Biochemist: The target is a PPOX class F420-dependent oxidoreductase: MASDQFDPHALLAGSRIGVLATIKSDGLPQLSPVTPFYDQDKSIIYVSMTHGRAKTANLRRDPRAALEVTSSDGRSWATAEGSVTLTGPGTDPNSPEVEALVDYYRGAAGEHPDWQEYRAVMVSDRRVLMALKIERVYGEKLG

The starting binder is a nanobody: QVQLQESGGGLVQPGGSLRLSCAASGTEIIVRENGWYRQAPGKERELVASIDLDGIIDYAESVEGRFTISRDNVKNTLYLQMNSLKPEDTAMYYCRDLEFVSWGQGTQVTVSS

Computed backbone of the complex, before any changes:
């Protein structure tokens, strides 16, 4: 197999920077940078966000979203589209909502040096976990 | 992993100024929700200033009007401009990534005559 076949799923899985598009109440998109974690086996992209942000409010109203990633050299890109569910914020460091954020961290970054502090911060910052269930993926390698 | 390194601390007289820098490193790092914290000897670590992805800034009351947080997304660097420094600002200053709950090693600021 000598071909240089581009796989947009691989770019999504390998990217730590993405742009999330959500839908504002007037129908215009809102774009913001996020750190995605793509669980390719489940076809879900996870993003951590805070409860009070505009993107969080948009998703509670309209769960449709898209996430775009661009390779570091600018020559490849991929977009995932789908429907979002939001988990949290949790009010207890040991709640299922905070546990989901712990699982997200472990997948994205590995073991945290102080899980007790991490859990406490997830509660105090009112963190919410976005799960984008992927319905469509597309992308291209340029050149 | 995001790695954070503070610099710019030092010894300064009351009324003086310092600019702290926090360089984020690792593969493809973007500035996120970040903050500056400080810890004086024998005291708990306290928030000094924070800035989120939308640019919303929060300052501790004791530093508002004297300190300015900013960031340079191209350089992946968080700054704290500290003016009109007072002896009570003496502390170890840490930067923090609020999303990943990561800390730098700290840089010492000492304000004395």
């Amino acid at each position: 197999m000598a071909s240089d076949q581009f796989d947009p799923h691989a770019l999504l899985a390998g990217s730590r920077i993405g742009v999330l598009a959500t839908i504002k109440s007037d129908g215009l998109p809102q774009l913001s940078p996020v750190t995605p974690f793509y669980d390719q086996d489940k076809s879900i992209i996870y993003v951590s966000m805070t409860h009070g942000r505009a993107k969080t409010a948009n998703l509670r109203r309209d769960p449709r979203a898209a996430l775009e990633v661009t390779s570091s050299d600018g020559r490849s890109w991929a977009t995932a589209e789908g429907s979002v569910t939001l988990t949290g914020p949790g009010t207890d460091p040991n709640s299922p909502e905070v546990e989901a954020l712990v699982d997200y961290y472990r997948g994205a970054a590995g073991e945290h040096p102080d899980w007790q502090e991490y859990r406490a911060v997830m509660v105090s910052d009112r963190r919410v976990l976005m799960a984008l269930k992927i319905e469509r993926v597309y992308g291209e390698k340029l050149g | 992993q995001v790695q954070l390194q503070e610099s710019g601390g030092g010894l300064v007289q009351p009324g003086g100024s310092l600019r702290l820098s926090c360089a984020a490193s690792g593969t493809e790092i973007i500035v996120r929700e970040n903050g500056w914290y400080r810890q004086a000897p024998g005291k708990e670590r306290e928030l000094v200033a924070s800035i989120d992805l939308d640019g919303i800034i929060d300052y501790a009351e004791s530093v508002e009007g004297r300190f300015t947080i900013s960031r340079d997304n191209v350089k992946n660097t968080l700054y704290l401009q500290m003016n009109s420094l007072k002896p009570e600002d003496t502390a170890m200053y840490y930067c923090r990534d609020l999303e990943f709950v990561s800390w730098g090693q700290g840089t010492q600021v000492t304000v004395s005559s």

How does it sit?

Structural biologist: Every structure and change in binding here is computed, not measured. Numbering is sequential along each chain, with no antibody scheme. In the binder's CDR3, Phe100 and Val101 nestle against target helices and hydrogen-bond through their backbones to target His112, while the binder's Arg96 and framework Trp103 engage target Glu117. Acidic residues in CDR1 and CDR2 gather around target Arg53.

Biochemist: Is the D52T, F100R mutant predicted to bind more weakly than this starting template, or more strongly?

Structural biologist: Binder Asp52, in CDR2, forms a salt bridge with target Arg53, and Phe100 lies against target Thr35, Tyr105 and Ala109. More weakly, by prediction, so the template stays. No reliable pose emerges, but losing a charge pair or putting a charge in a largely nonpolar site could be responsible.

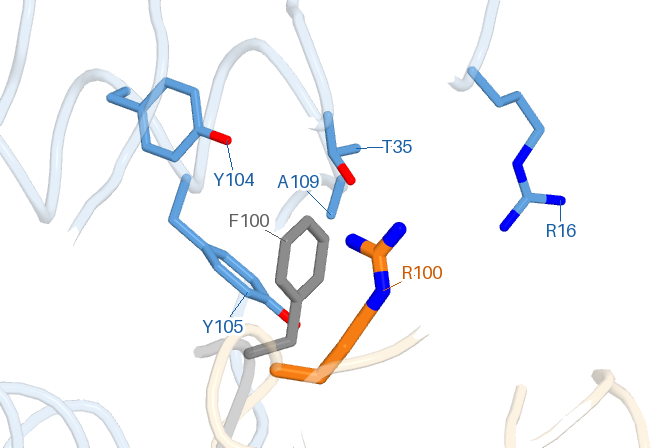
F100R near target Thr35, Tyr105 and Ala109, with the old side chain gray, the new one orange and target residues blue. The close-ups each come from a single predicted structure, whose polar contacts are dashed; the discussion ignores those that don't recur across predictions.

Biochemist: For E33D with F100V, which way does predicted binding move?

Structural biologist: Binder Glu33, in CDR1, pairs with target Arg53 and Arg127, while Phe100 meets target Tyr105. Sharply downward, in the prediction. The mutant's placement is uncertain; both side chains shrink and may fall short of their partners.

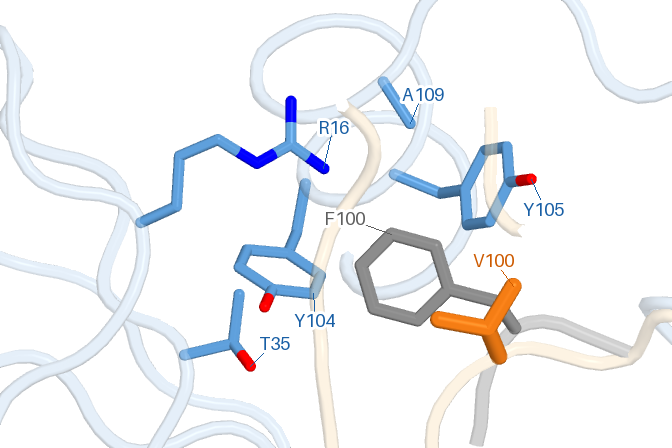
F100V beside target Thr35, Tyr105 and Ala109.

Biochemist: Does modelled binding get worse or better with T27S and R32W?

Structural biologist: In CDR1, Thr27 grazes target Arg16 and Arg32 hydrogen-bonds to target Thr35. Most likely neither, as modelled, so the template stands. Neither replacement holds a contact. Binder Arg96 switches from target Glu117 to Asp125, and binder Glu99 gains a hydrogen bond to target Tyr104, perhaps offsetting the lost one.

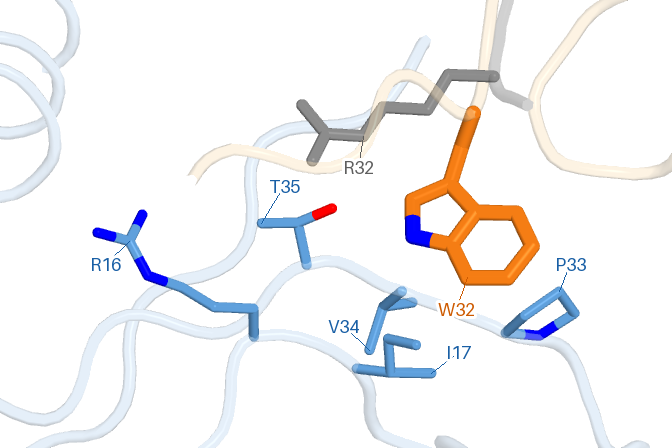
R32W near target Ile17, Val34 and Thr35.

Biochemist: What are T27W and D54Q likely to do?

Structural biologist: Thr27 is at the fringe by target Arg16, and Asp54, in CDR2, pairs with target Arg53. They are expected to diminish binding. There is no dependable pose, but neutral glutamine cannot keep that salt bridge, and the bulky tryptophan may contribute.

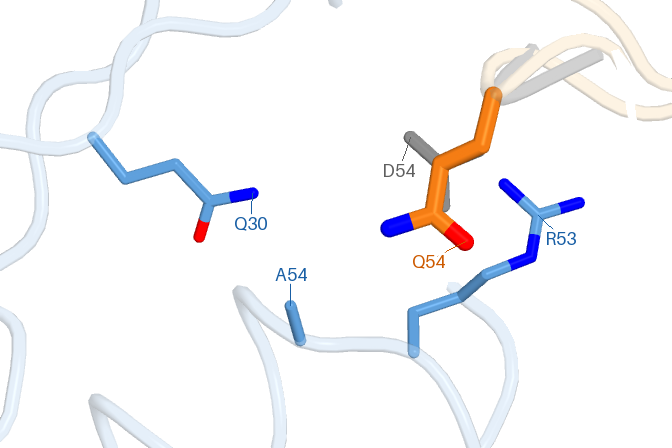
D54Q laid onto the template's pose, near target Gln30, Arg53 and Ala54.

Biochemist: How about T27W with V101N? Worth it?

Structural biologist: Thr27 only brushes the target, whereas Val101 sits among target His112, Glu117, Tyr118 and Val121. Probably not; binding is predicted to fall steeply. The pose is unresolved. Burying a polar amide in valine's place could be costly, although the tryptophan's share is unknown.

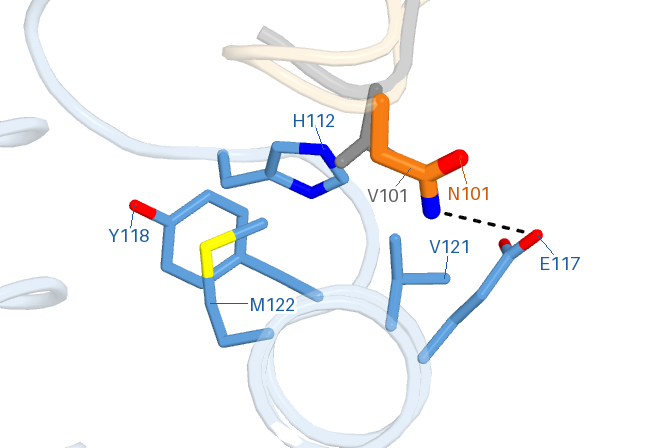
V101N among target His112, Glu117, Tyr118 and Val121.

Biochemist: Is the V31E, L98N mutant expected to bind more weakly or more strongly?

Structural biologist: Val31, in CDR1, has no stable contact, and Leu98, in CDR3, skims target Asp125 and Arg127. Much more strongly, by prediction, and this becomes the template. Glu31 forms a salt bridge with target Arg16 and rests on Ile17, which binder Ile30 releases. Asn98 stays marginal. Binder Leu53 now meets target Val34, binder Glu99 meets target Ser48, and Arg96 trades target Glu117 for Asp125. The added charge pair is a plausible cause, though neither mutation appears alone.

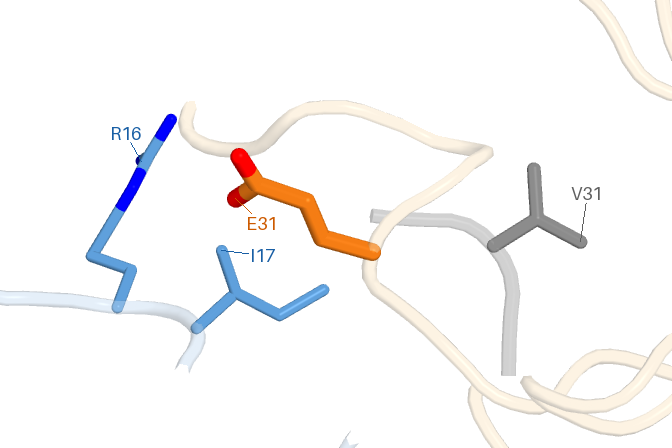
V31E beside target Arg16 and Ile17.

Biochemist: Which direction for L53I with F100L?

Structural biologist: Binder Leu53, in CDR2, covers target Pro33 and Val34, and Phe100 leans on target Tyr105. Downward: computed binding deteriorates. Both replacements keep those contacts, and Ile53 adds target Ile17. Binder Glu31 and Ile56 pick up target Thr35 and Arg53, respectively, but Glu99 loses target Thr35, Ser48 and Tyr104. That loss, or the missing aromatic ring, may outweigh the additions.

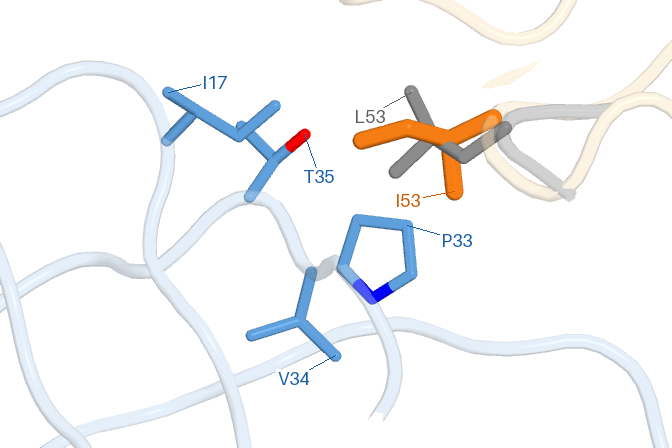
L53I near target Ile17, Pro33 and Val34.

Biochemist: Is computed binding worse or better with T27Q and E28K?

Structural biologist: Thr27 and Glu28, in CDR1, both lightly touch target Arg16. Better, the prediction says, and both mutations join the template. Gln27 settles against that arginine, while Lys28 remains peripheral. Glutamine's longer reach may help; the contacts reveal no benefit from the lysine.

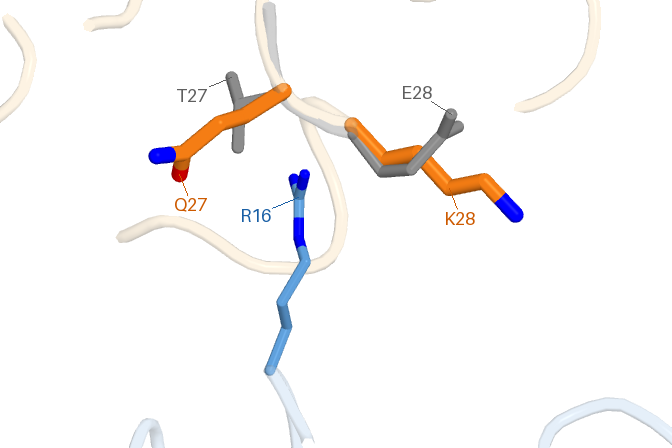
T27Q and E28K beside target Arg16.

Biochemist: What are I56Q and F100T expected to do to binding?

Structural biologist: Ile56, in CDR2, grazes target Arg53, and Phe100 spans target Tyr105 and Ala109. Likely diminish it, as modelled. Gln56 hydrogen-bonds to target Arg53, and binder Asp54 gains a salt bridge there. However, Thr100 loses target Ala109 and Glu99 loses target Ser48. Small, polar threonine probably fills the ring's space poorly.

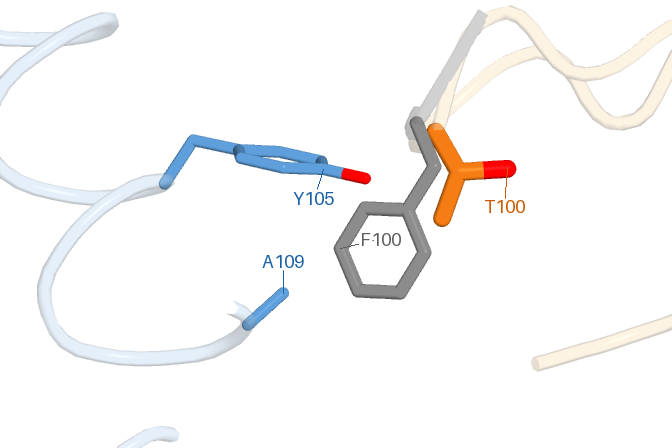
F100T beside target Tyr105 and Ala109.

Biochemist: Is E33Q with V101T worth making?

Structural biologist: Binder Glu33 pairs with target Arg127, and Val101 fits against target Glu117, Tyr118 and Val121. Probably not; a large drop is predicted. No trustworthy pose results. Both mutations roughly preserve shape, which suggests that the lost charge, the added hydroxyl or both matter.

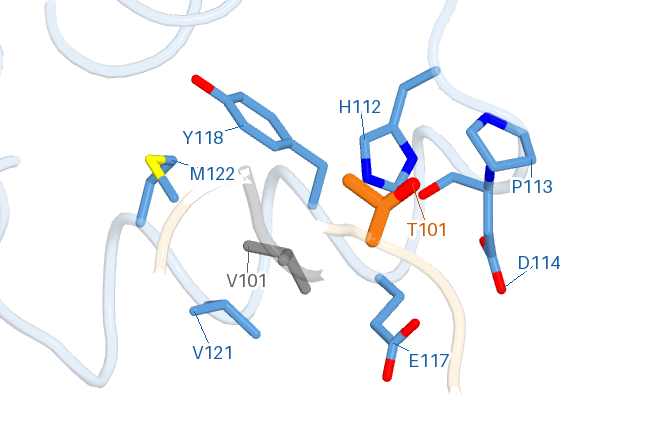
V101T laid onto the template's pose, among target His112, Glu117, Tyr118 and Val121.

Biochemist: Is G26A with F100Y predicted to be weaker than the template, or stronger?

Structural biologist: Gly26, in CDR1, just reaches target Arg16, and Phe100 covers target Tyr105 and Ala109. Probably neither; predicted binding is roughly equal, and the template stays. Ala26 remains marginal, and Tyr100 keeps phenylalanine's contacts, including the backbone bond to target His112. Retaining the ring seems to suffice.

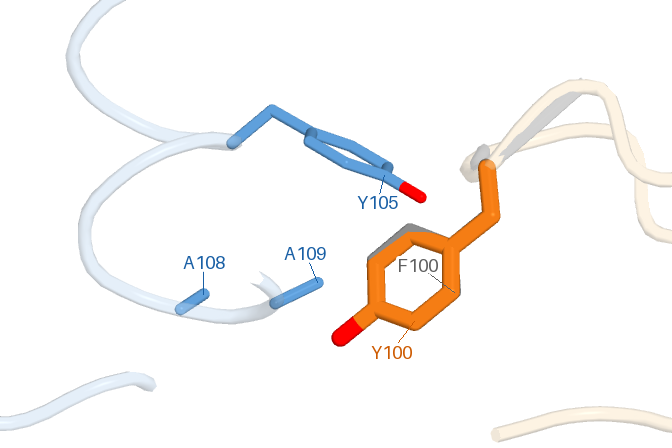
F100Y near target Tyr105, Ala108 and Ala109.

Biochemist: For R96Y with F100L, which way does modelled binding go?

Structural biologist: Arg96 forms a salt bridge with target Asp125, and Phe100 still lies on target Tyr105 and Ala109. Far downward, by prediction. The mutant cannot be placed reliably. F100L accompanies a smaller fall in the earlier mutant, so the lost salt bridge may add to the damage, though the backgrounds differ.

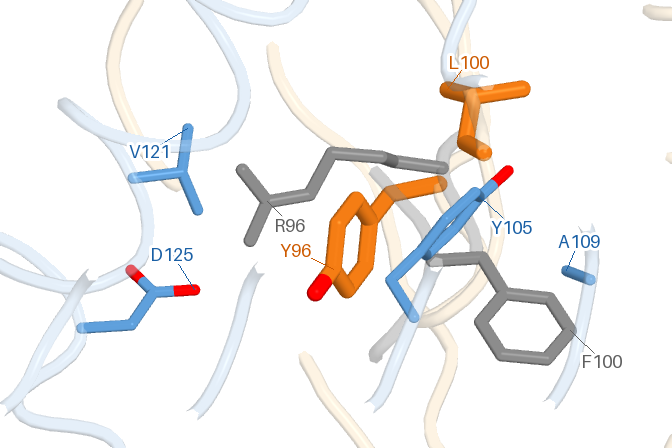
R96Y and F100L laid onto the template's pose, near target Tyr105, Ala109, Val121 and Asp125.

Biochemist: Worse or better with L53Y and E99R?

Structural biologist: Binder Leu53 rests on target Pro33 and Val34. Glu99, in CDR3, touches target Ser48 and hydrogen-bonds to Tyr104. Much worse, as computed. Tyr53 keeps only target Pro33, Arg99 hydrogen-bonds to target Thr35 and presses against Arg127, and binder Glu31 loses its salt bridge. Repulsion between the arginines is a reasonable suspect, as is a poorer fit for tyrosine.

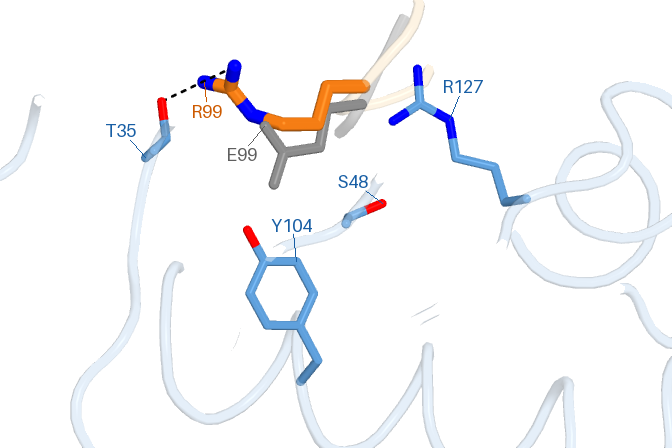
E99R among target Thr35, Ser48, Tyr104 and Arg127.

Biochemist: What are D54W and E99D likely to do?

Structural biologist: In this template Asp54 pairs with target Lys55, while Glu99 reaches target Ser48 and Tyr104. They are expected to diminish binding greatly. Without a credible pose I can only infer why: tryptophan removes an acid from a basic patch, and aspartate may be too short for glutamate's hydrogen bond.

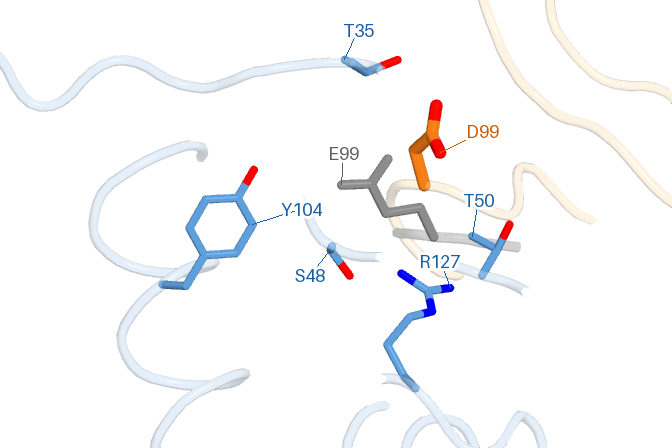
E99D near target Ser48, Tyr104 and Arg127.

Biochemist: I'm thinking about I29V with N34L. Worth it?

Structural biologist: Binder Ile29 and Asn34, in CDR1, have no lasting contact with the target. Probably, yes. A gain is predicted, and both mutations are kept. Neither replacement makes a steady contact, but binder Gly26 gains a backbone hydrogen bond to target Arg16, and Asp54 meets target Pro33. The effect may be indirect, through the shape of the loops.

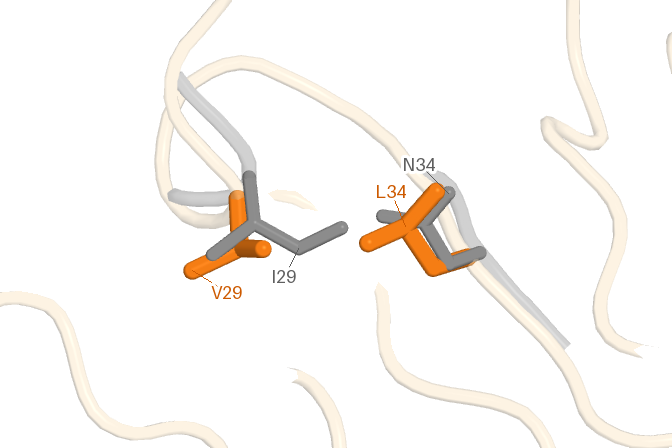
I29V and N34L, with no target residue near enough to draw.

Biochemist: Which design comes out best overall?

Structural biologist: The one carrying T27Q, E28K, I29V, V31E, N34L and L98N, predicted to bind far better than the start: QVQLQESGGGLVQPGGSLRLSCAASGQKVIERELGWYRQAPGKERELVASIDLDGIIDYAESVEGRFTISRDNVKNTLYLQMNSLKPEDTAMYYCRDNEFVSWGQGTQVTVSS

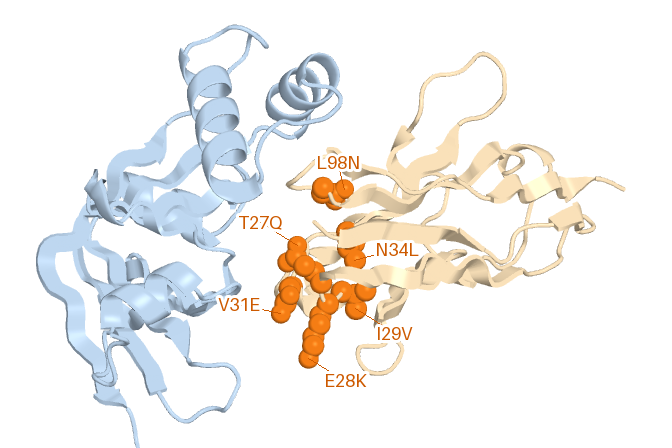
The final complex, with the target pale blue, the binder pale orange and side chains that differ from the start as orange spheres.

Biochemist: So what does this target want from a binder?

Structural biologist: The predictions favor an aromatic ring at binder position 100, against target Tyr105 and Ala109, and nonpolar valine at 101, against target Tyr118 and Val121, with both backbones bonded to target His112. Nearby they favor binder Arg96 for target Asp125 and Glu99 for target Tyr104, while binder Trp103 holds target Glu117.

The target's basic residues appear to want acids: binder Glu33 for target Arg127, and binder Asp52 and Asp54 for target Arg53. Leucine at binder position 53 suits target Pro33 and Val34. The predicted gains come from positions with little or no initial contact, including glutamine at 27 and glutamate at 31 near target Arg16, although the Glu31 salt bridge is not among the final design's main contacts.

The predictions disfavor mutants that neutralize, shorten or reverse those interface acids, remove Arg96, drop the ring at 100 or make 101 polar. Because the mutations come in pairs, each preference at a single position remains an inference.